# Minibinder variants against a NifU N-terminal domain protein

The target is a bacterial NIF system FeS cluster assembly NifU N-terminal domain-containing protein.

Target sequence: MQKNEYAENTDSLQKPKNMYRMNDPDGSAYIKGLCGDSMEMYLVIQDDFVKETSFFTDGCTVSIACGATVTMLAKGKRVMDVLRLSPADVLAVLPDLPEGNVHCAILAIMTLHKALADYLLSRQA

Starting binder sequence: MEEQKEKIEEALEFLIEVLKNLEFVERREEPGFDGESAEEFKKFYKELAEKLFKAARRMIKEFF

Predicted structure:
């Protein structure tokens, strides 16, 4: 296990375990940015908490890092606390993010909030 | 009664957080925030804020 952890460093960064399209989420969203990158977010909500998250992106490794960071920050939070997440919270986790890639953090947060909105609005029939 | 008050408070706090995200988007002039992308994101938060406001207003009406 220890040797595999060292050998898997790059692979772990390129393939987050929650990078997949979820089949039956409580809320989901898709946004395609004008840069051509897209972001998908999927949420399972239980008892007003985010129980499970996943994301998918056809973007670069920075977009993957942003999606992984946003979903990691959201997991285990109350629904209201997820809305308080901002691009600044992503940048705090990824302090070396190039200025030219700040839009990736923004896209990830917007997609997360859109997925949360999908959940909240579907509850208000 | 307490359930409806809690839902109203949740909707209003939600609206406040959405407005904070809108302000953040409007202040950013980063390379990834070109005019069309920023307008699309601003429209998204404005529409979400409107939906939350309508939901909160409905809950207040039902409370009285």
């Amino acid at each position: 296990m220890q040797k595999n952890e060292y050998a898997e460093n790059t692979d772990s960064l390129q393939k987050p375990k929650n990078m997949y399209r979820m089949n039956d989420p409580d809320g989901s969203a898709y946004i395609k940015g004008l840069c051509g990158d897209s972001m998908e977010m999927y949420l399972v909500i239980q008892d007003d908490f985010v129980k499970e998250t996943s994301f998918f992106t056809d973007g670069c490794t920075v977009s993957i890092a942003c999606g992984a960071t946003v979903t990691m920050l959201a997991k285990g939070k109350r629904v209201m606390d997820v809305l308080r997440l901002s691009p600044a919270d992503v940048l705090a986790v990824l302090p070396d993010l190039p200025e030219g890639n700040v839009h990736c953090a923004i896209l990830a947060i917007m997609t997360l909030h859109k997925a949360l909105a999908d959940y909240l609005l579907s509850r208000q029939a | 009664m307490e359930e409806q008050k809690e839902k109203i408070e949740e909707a209003l706090e939600f609206l406040i957080e959405v407005l904070k995200n809108l302000e953040f988007v409007e202040r950013r002039e980063e390379p990834g925030f070109d005019g069309e992308s920023a307008e699309e994101f601003k429209k998204f938060y404005k529409e979400l804020a409107e939906k939350l406001f309508k939901a909160a207003r409905r809950m207040i009406k039902e409370f009285f």

All structures and binding effects described here, however plausible, are computed rather than measured.

## p.Glu13Trp + p.Asn21Ile

This variant is predicted to bind less tightly than its parent, the starting design. In the binder's first helix, Glu13 grazes target Met80 and Asn21 hydrogen-bonds to the target's Leu83 backbone. Isoleucine's side chain cannot make that bond, and tryptophan adds bulk. Either could matter, but no reliable pose emerges.

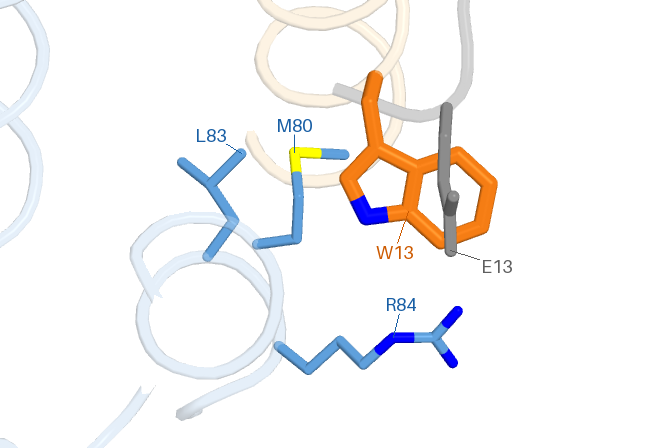
p.Glu13Trp near target Met80, Leu83 and Arg84, with the old side chain gray, the new one orange and target residues blue. Each close-up shows one of several predicted models, with close polar atoms joined by dashes; only those that persist from model to model count as bonds in the text.

## p.Val25Ile

With p.Val25Ile, predicted affinity stays put. Neither side chain at this first-helix position contacts the target steadily, so the extra carbon apparently adds little. Binder Lys51 loses contact with target Leu121. The parent is retained.

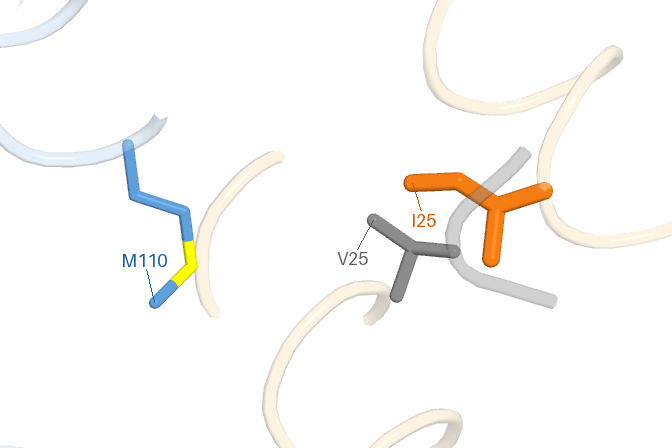
p.Val25Ile beside target Met110.

## p.Phe14Thr

The p.Phe14Thr variant is dropped, with weaker predicted binding. In the first helix, Phe14 rests against target Met80, Leu83, Leu116 and Leu120. Small, polar threonine probably covers this hydrophobic patch poorly, although the variant's placement is uncertain.

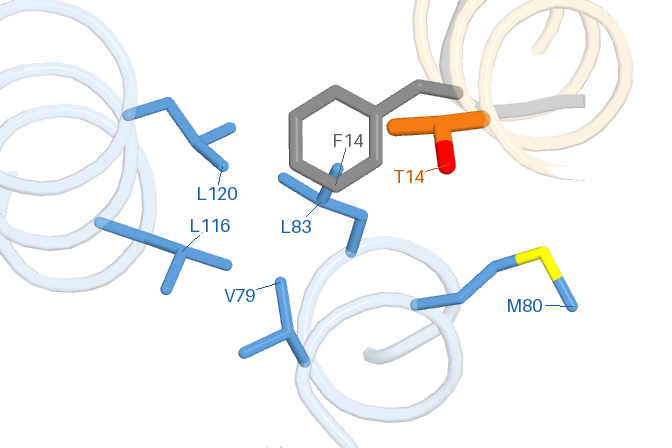
p.Phe14Thr among target Val79, Met80, Leu83, Leu116 and Leu120.

## p.Glu10Asn + p.Phe33Glu

For this variant, the modelled interface binds worse. Asn10 removes a first-helix negative charge near target Asp48, while Glu33 puts a charge where the loop's phenylalanine meets target Ile106. Losing that nonpolar contact may outweigh any electrostatic relief, but the mutations are not separated and no dependable pose results.

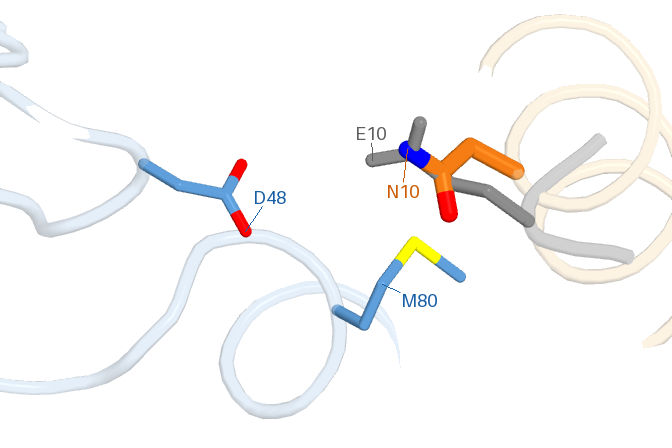
p.Glu10Asn near target Asp48 and Met80.

## p.Ala55Leu

Taken alone, p.Ala55Leu is expected to bind about as tightly as the parent. Leucine turns the second helix's faint contact with target Gln124 into firmer packing, but this polar partner presumably offers little hydrophobic reward. The mutation is not kept.

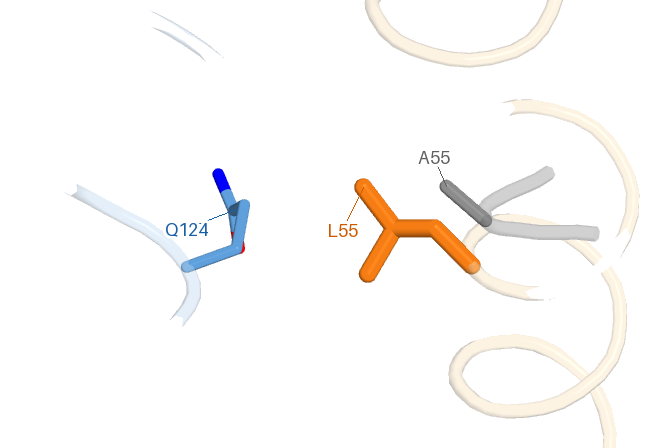
p.Ala55Leu beside target Gln124.

## p.Arg28Lys + p.Ser37Asp + p.Glu40His + p.Tyr45Phe

With these mutations, affinity is predicted to decrease. Loop Arg28 and second-helix Ser37 have no persistent target partners. Further along that helix, Glu40 lies against target Leu34, and Tyr45 both packs against and hydrogen-bonds to target His113. Phenylalanine lacks the hydroxyl for this bond, but without a trustworthy pose the cause remains open.

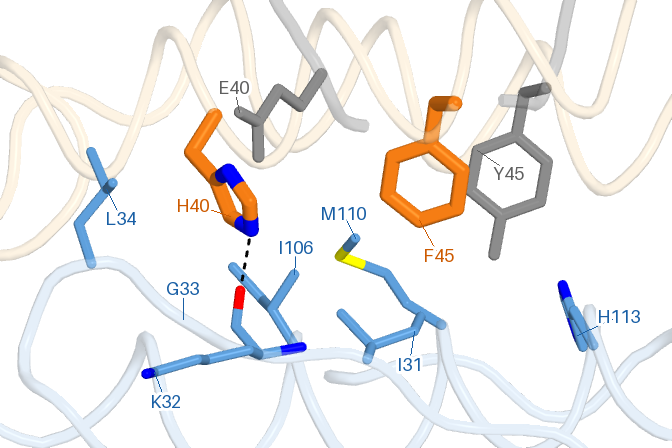
p.Glu40His and p.Tyr45Phe with target Ile31 to Leu34, Ile106, Met110 and His113.

## p.Glu10Ala

The p.Glu10Ala variant brings no predicted gain or loss. Alanine removes the like charge near target Asp48 but only brushes target Met80, and binder Lys51 leaves target Leu121. Removing the charge seems insufficient by itself, and the parent stands.

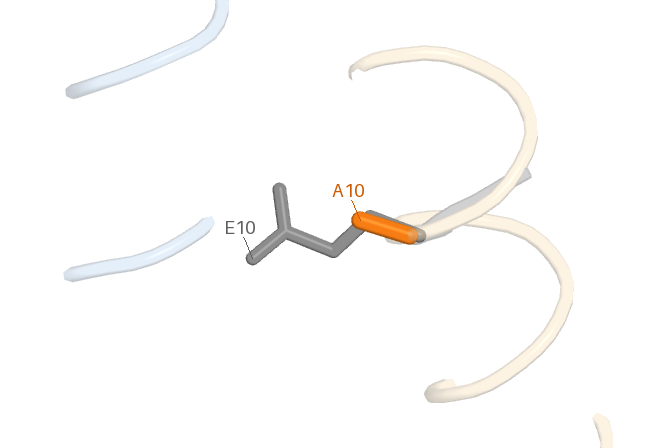
p.Glu10Ala, with the old binder overlaid on the new pose and no target residue near enough to draw.

## p.Glu30Ser

For p.Glu30Ser, the computed interface binds no differently. Neither loop residue engages the target consistently, and new packing between binder Glu17 and target Met80 has no evident benefit. Glu30 stays.

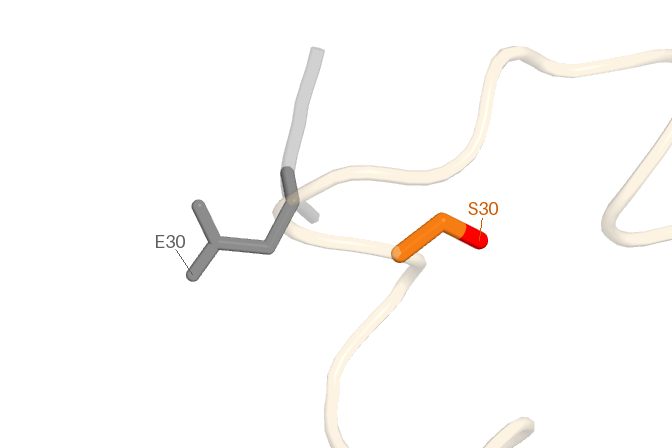
p.Glu30Ser, with the old binder overlaid on the new pose and no target residue within drawing range.

## p.Phe14Leu + p.Val25Ala + p.Glu36Arg + p.Phe44Leu

This variant is expected to bind less tightly than the parent. It shrinks Phe14 at the target's Leu83 patch, second-helix Phe44 against target Met110 and Lys114, and Val25, which lacks a steady target partner. It also reverses a charge that skims target Leu34. The pose is unresolved, and no single mutation can be blamed.

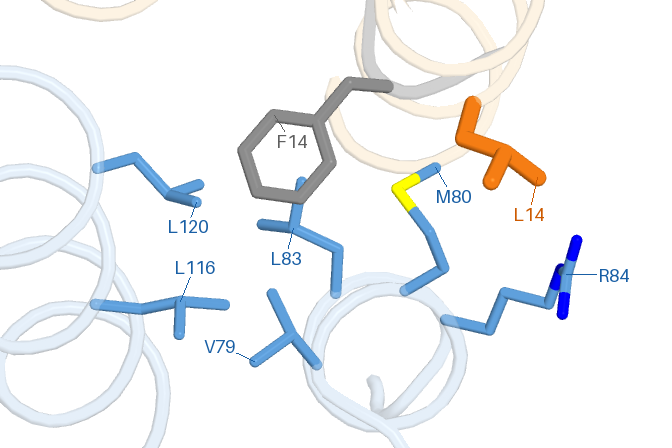
p.Phe14Leu overlaid on the parent's pose, among target Val79, Met80, Leu83, Arg84, Leu116 and Leu120.

## p.Phe14Lys + p.Arg58Lys

With this pair, computed affinity falls. Position 58, in the second helix, keeps its charge and has no stable target contact in the parent. Lys14 would bring a charge into the target's leucine-rich patch, making it the likelier cause, although no convincing pose supports this inference.

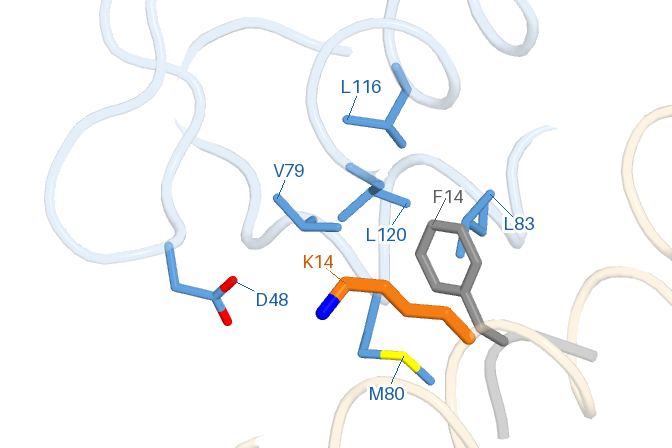
p.Phe14Lys with target Asp48, Val79, Met80, Leu83, Leu116 and Leu120.

## p.Arg58Glu

The p.Arg58Glu variant is predicted to be neutral and is not kept. Neither charge finds a lasting target partner. Elsewhere, binder Asn21 hydrogen-bonds to target His113 and binder Pro31 meets target Glu99, while binder Phe14 and Tyr45 lose packing against target Met80 and His113, respectively.

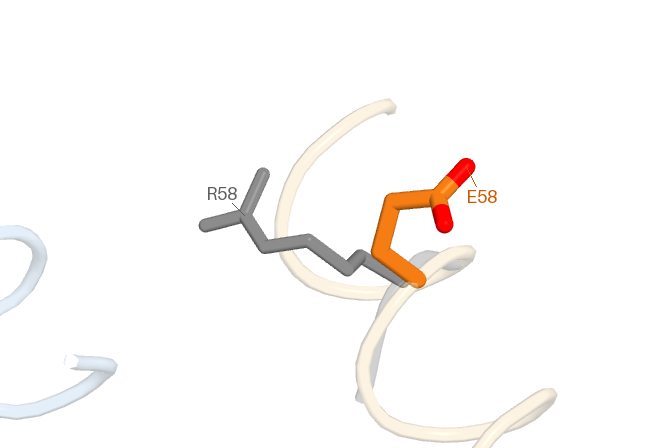
p.Arg58Glu, with the old binder overlaid on the new pose and no target residue close enough to show.

## p.Ser37Thr

For p.Ser37Thr, modelled binding is essentially unchanged. Threonine's added methyl group suits target Ile106, which it now reaches, but binder Lys51 loses target Leu121. The exchange may simply balance, and the parent remains.

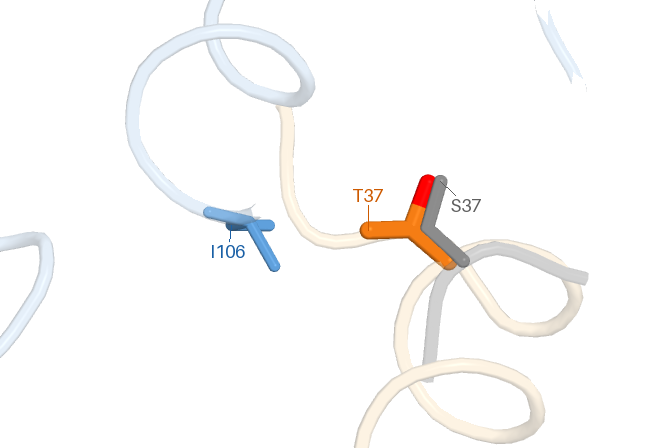
p.Ser37Thr beside target Ile106, with the old binder overlaid on the new pose.

## p.Phe14Leu

Taken alone, p.Phe14Leu is predicted to bind far more tightly, and it becomes the parent. The pose shifts: Leu14 keeps target Leu83 and Leu116, exchanging target Met80 and Leu120 for His113 and Ala117. Leucine stays hydrophobic, unlike threonine or lysine, and may let the helix seat better than the rigid ring does. The earlier loss with Leu14 therefore probably involves its accompanying mutations.

Binder Lys7 and Glu10 now reach target Tyr119 and Val79, respectively. The predicted gain comes despite binder Glu6 approaching like-charged target Asp48, binder Glu17 losing its salt bridge to target Arg84, and binder Tyr45 leaving target His113.

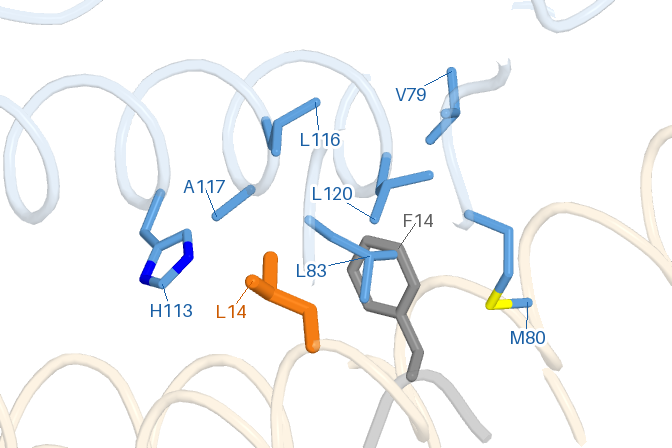
p.Phe14Leu among target Val79, Met80, Leu83, His113, Leu116, Ala117 and Leu120.

## p.Lys7Leu + p.Glu10Gln

With this first-helix pair, affinity is expected to increase, and both are carried forward. Position 7 moves from target Tyr119 to Leu120, Arg123 and Gln124, whose carbon chains can accommodate leucine. Gln10 replaces repulsion from target Asp48 with a hydrogen bond, retaining target Val79 and Leu120 but not Leu83. Compared with alanine or asparagine, glutamine offers more reach, although those were tried on a different parent.

Binder Glu3 also gains a salt bridge to target Arg123, and binder Val18 and Val25 meet target His113 and Ile106. Neither mutation can be credited alone.

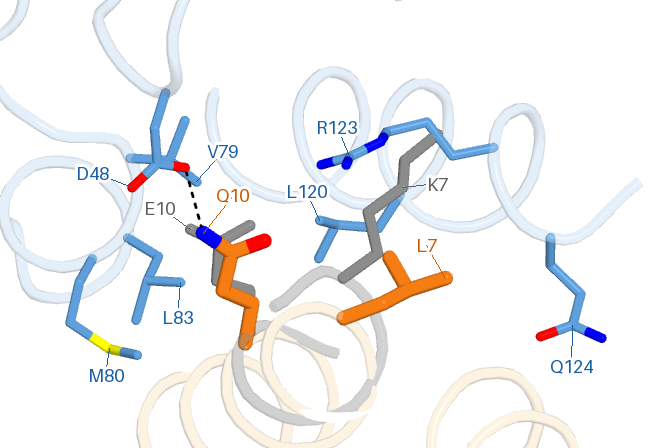
p.Glu10Gln and p.Lys7Leu with target Asp48, Val79, Met80, Leu83, Leu120, Arg123 and Gln124.

## p.Ser37Ile + p.Glu40Gln + p.Phe41Tyr + p.Glu47Asp

This second-helix variant is kept as the new parent, with better predicted binding. Ile37 extends serine's contact with target Leu34 to Cys35. Where Glu40 only grazes target Gly33 and Leu34, Gln40 packs against them and hydrogen-bonds to the target backbone at Lys32 and Leu34. Tyr41 retains target His103, Ile106 and Met110, adds Leu107, and hydrogen-bonds to the His103 backbone. Position 47 still lacks a steady partner.

The new amide and hydroxyl can donate hydrogen bonds, which plausibly helps, though individual contributions are unknown. Binder Leu14 regains target Leu120, while binder Val18 and Asn21 lose target His113 and binder Val25 loses target Ile106.

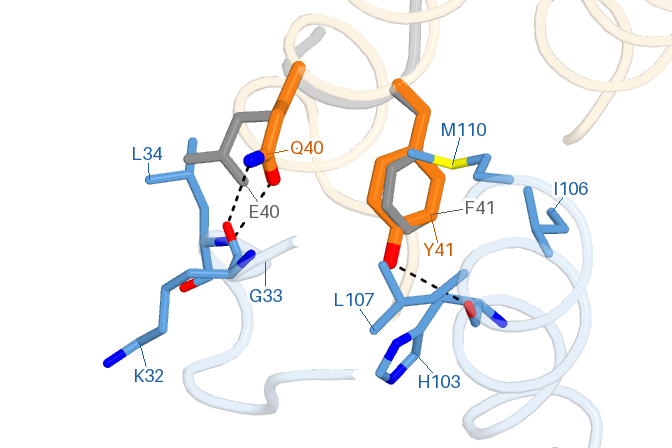
p.Phe41Tyr and p.Glu40Gln with target Lys32, Gly33, Leu34, His103, Ile106, Leu107 and Met110.

## p.Glu17Pro + p.Phe24Tyr + p.Gln40Phe + p.Leu48Glu

For this variant, the modelled interface binds far worse, and no credible pose is found. Proline may distort the first helix where Glu17 meets target Leu83 and Arg84. Tyr24 adds a hydroxyl near nonpolar target Pro87 and Ile106. Phe40 cannot reproduce glutamine's bonds to the target backbone, and Glu48 replaces a leucine lying against target His113. Any of these could contribute.

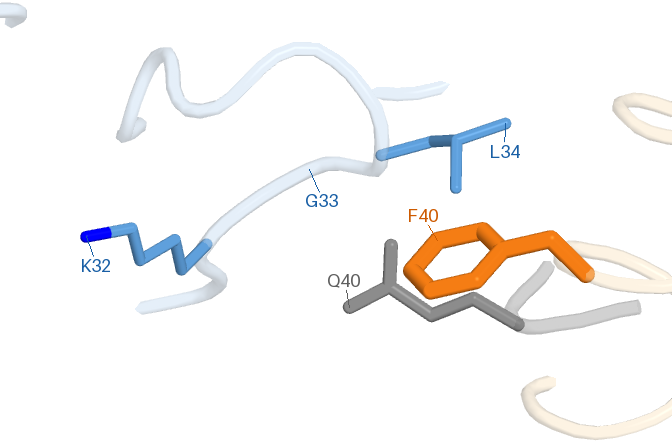
p.Gln40Phe beside target Lys32, Gly33 and Leu34.

## p.Arg28Leu + p.Ala55Lys

This variant is predicted to bind less tightly than the parent, which is retained. Leu28 packs against target Val102, which arginine only skims along with Ile106. Lys55 replaces faint contacts to target Leu121 and Gln124 with Leu121 packing and a hydrogen bond to the target's Arg123 backbone.

Binder Asn21, Phe24 and Val25 also gain contacts. However, binder Phe33 leaves target Ile106, binder Met59 leaves target Gln124, and binder Tyr41 loses its bond to target His103. These losses may outweigh the additions.

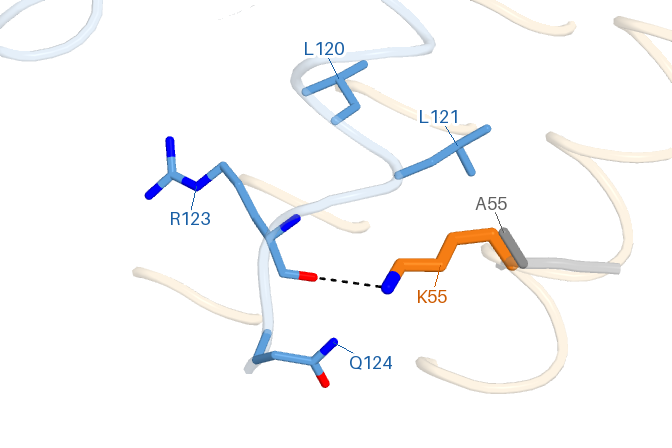
p.Ala55Lys with target Leu120, Leu121, Arg123 and Gln124.

## Final design and target preferences

The best design carries p.Lys7Leu + p.Glu10Gln + p.Phe14Leu + p.Ser37Ile + p.Glu40Gln + p.Phe41Tyr + p.Glu47Asp. It is predicted to bind far better than the starting design, with a confidently modelled interface.

Final binder sequence: MEEQKELIEQALELLIEVLKNLEFVERREEPGFDGEIAEQYKKFYKDLAEKLFKAARRMIKEFF

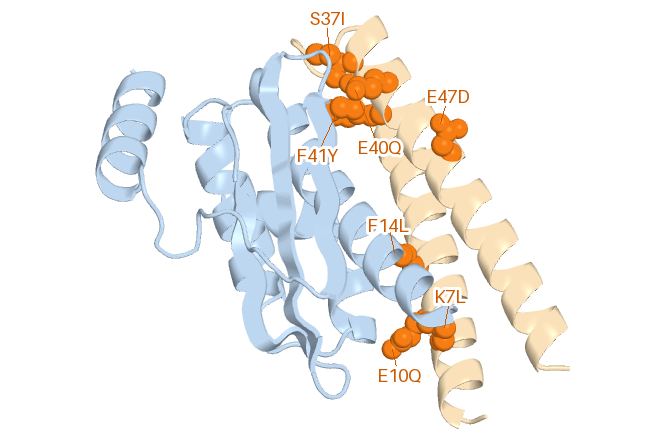
The final complex, with the target pale blue, the binder pale orange and side chains differing from the start as orange spheres.

The predictions favor hydrophobic coverage of the target's helices. The clearest preference is leucine at binder position 14, against target Leu83, Leu116 and Leu120, with binder Leu7 extending the contact. Binder aromatics at 24, 33, 41, 44 and 45 cover the surface around target Ile106 and Met110, while binder Ile37 meets target Leu34 and Cys35.

Hydrogen-bond donors appear useful alongside this packing: binder Gln10 for target Asp48, Gln40 for the target's Lys32 and Leu34 backbone, and Tyr41 for its His103 backbone. Each arrives with other mutations, so its separate value is uncertain.

The predictions disfavor a small polar residue at binder position 14 and, less conclusively, charges replacing hydrophobic residues at 14, 33 or 48, or proline within the first helix. Additional contacts appear to offer little when they displace established ones.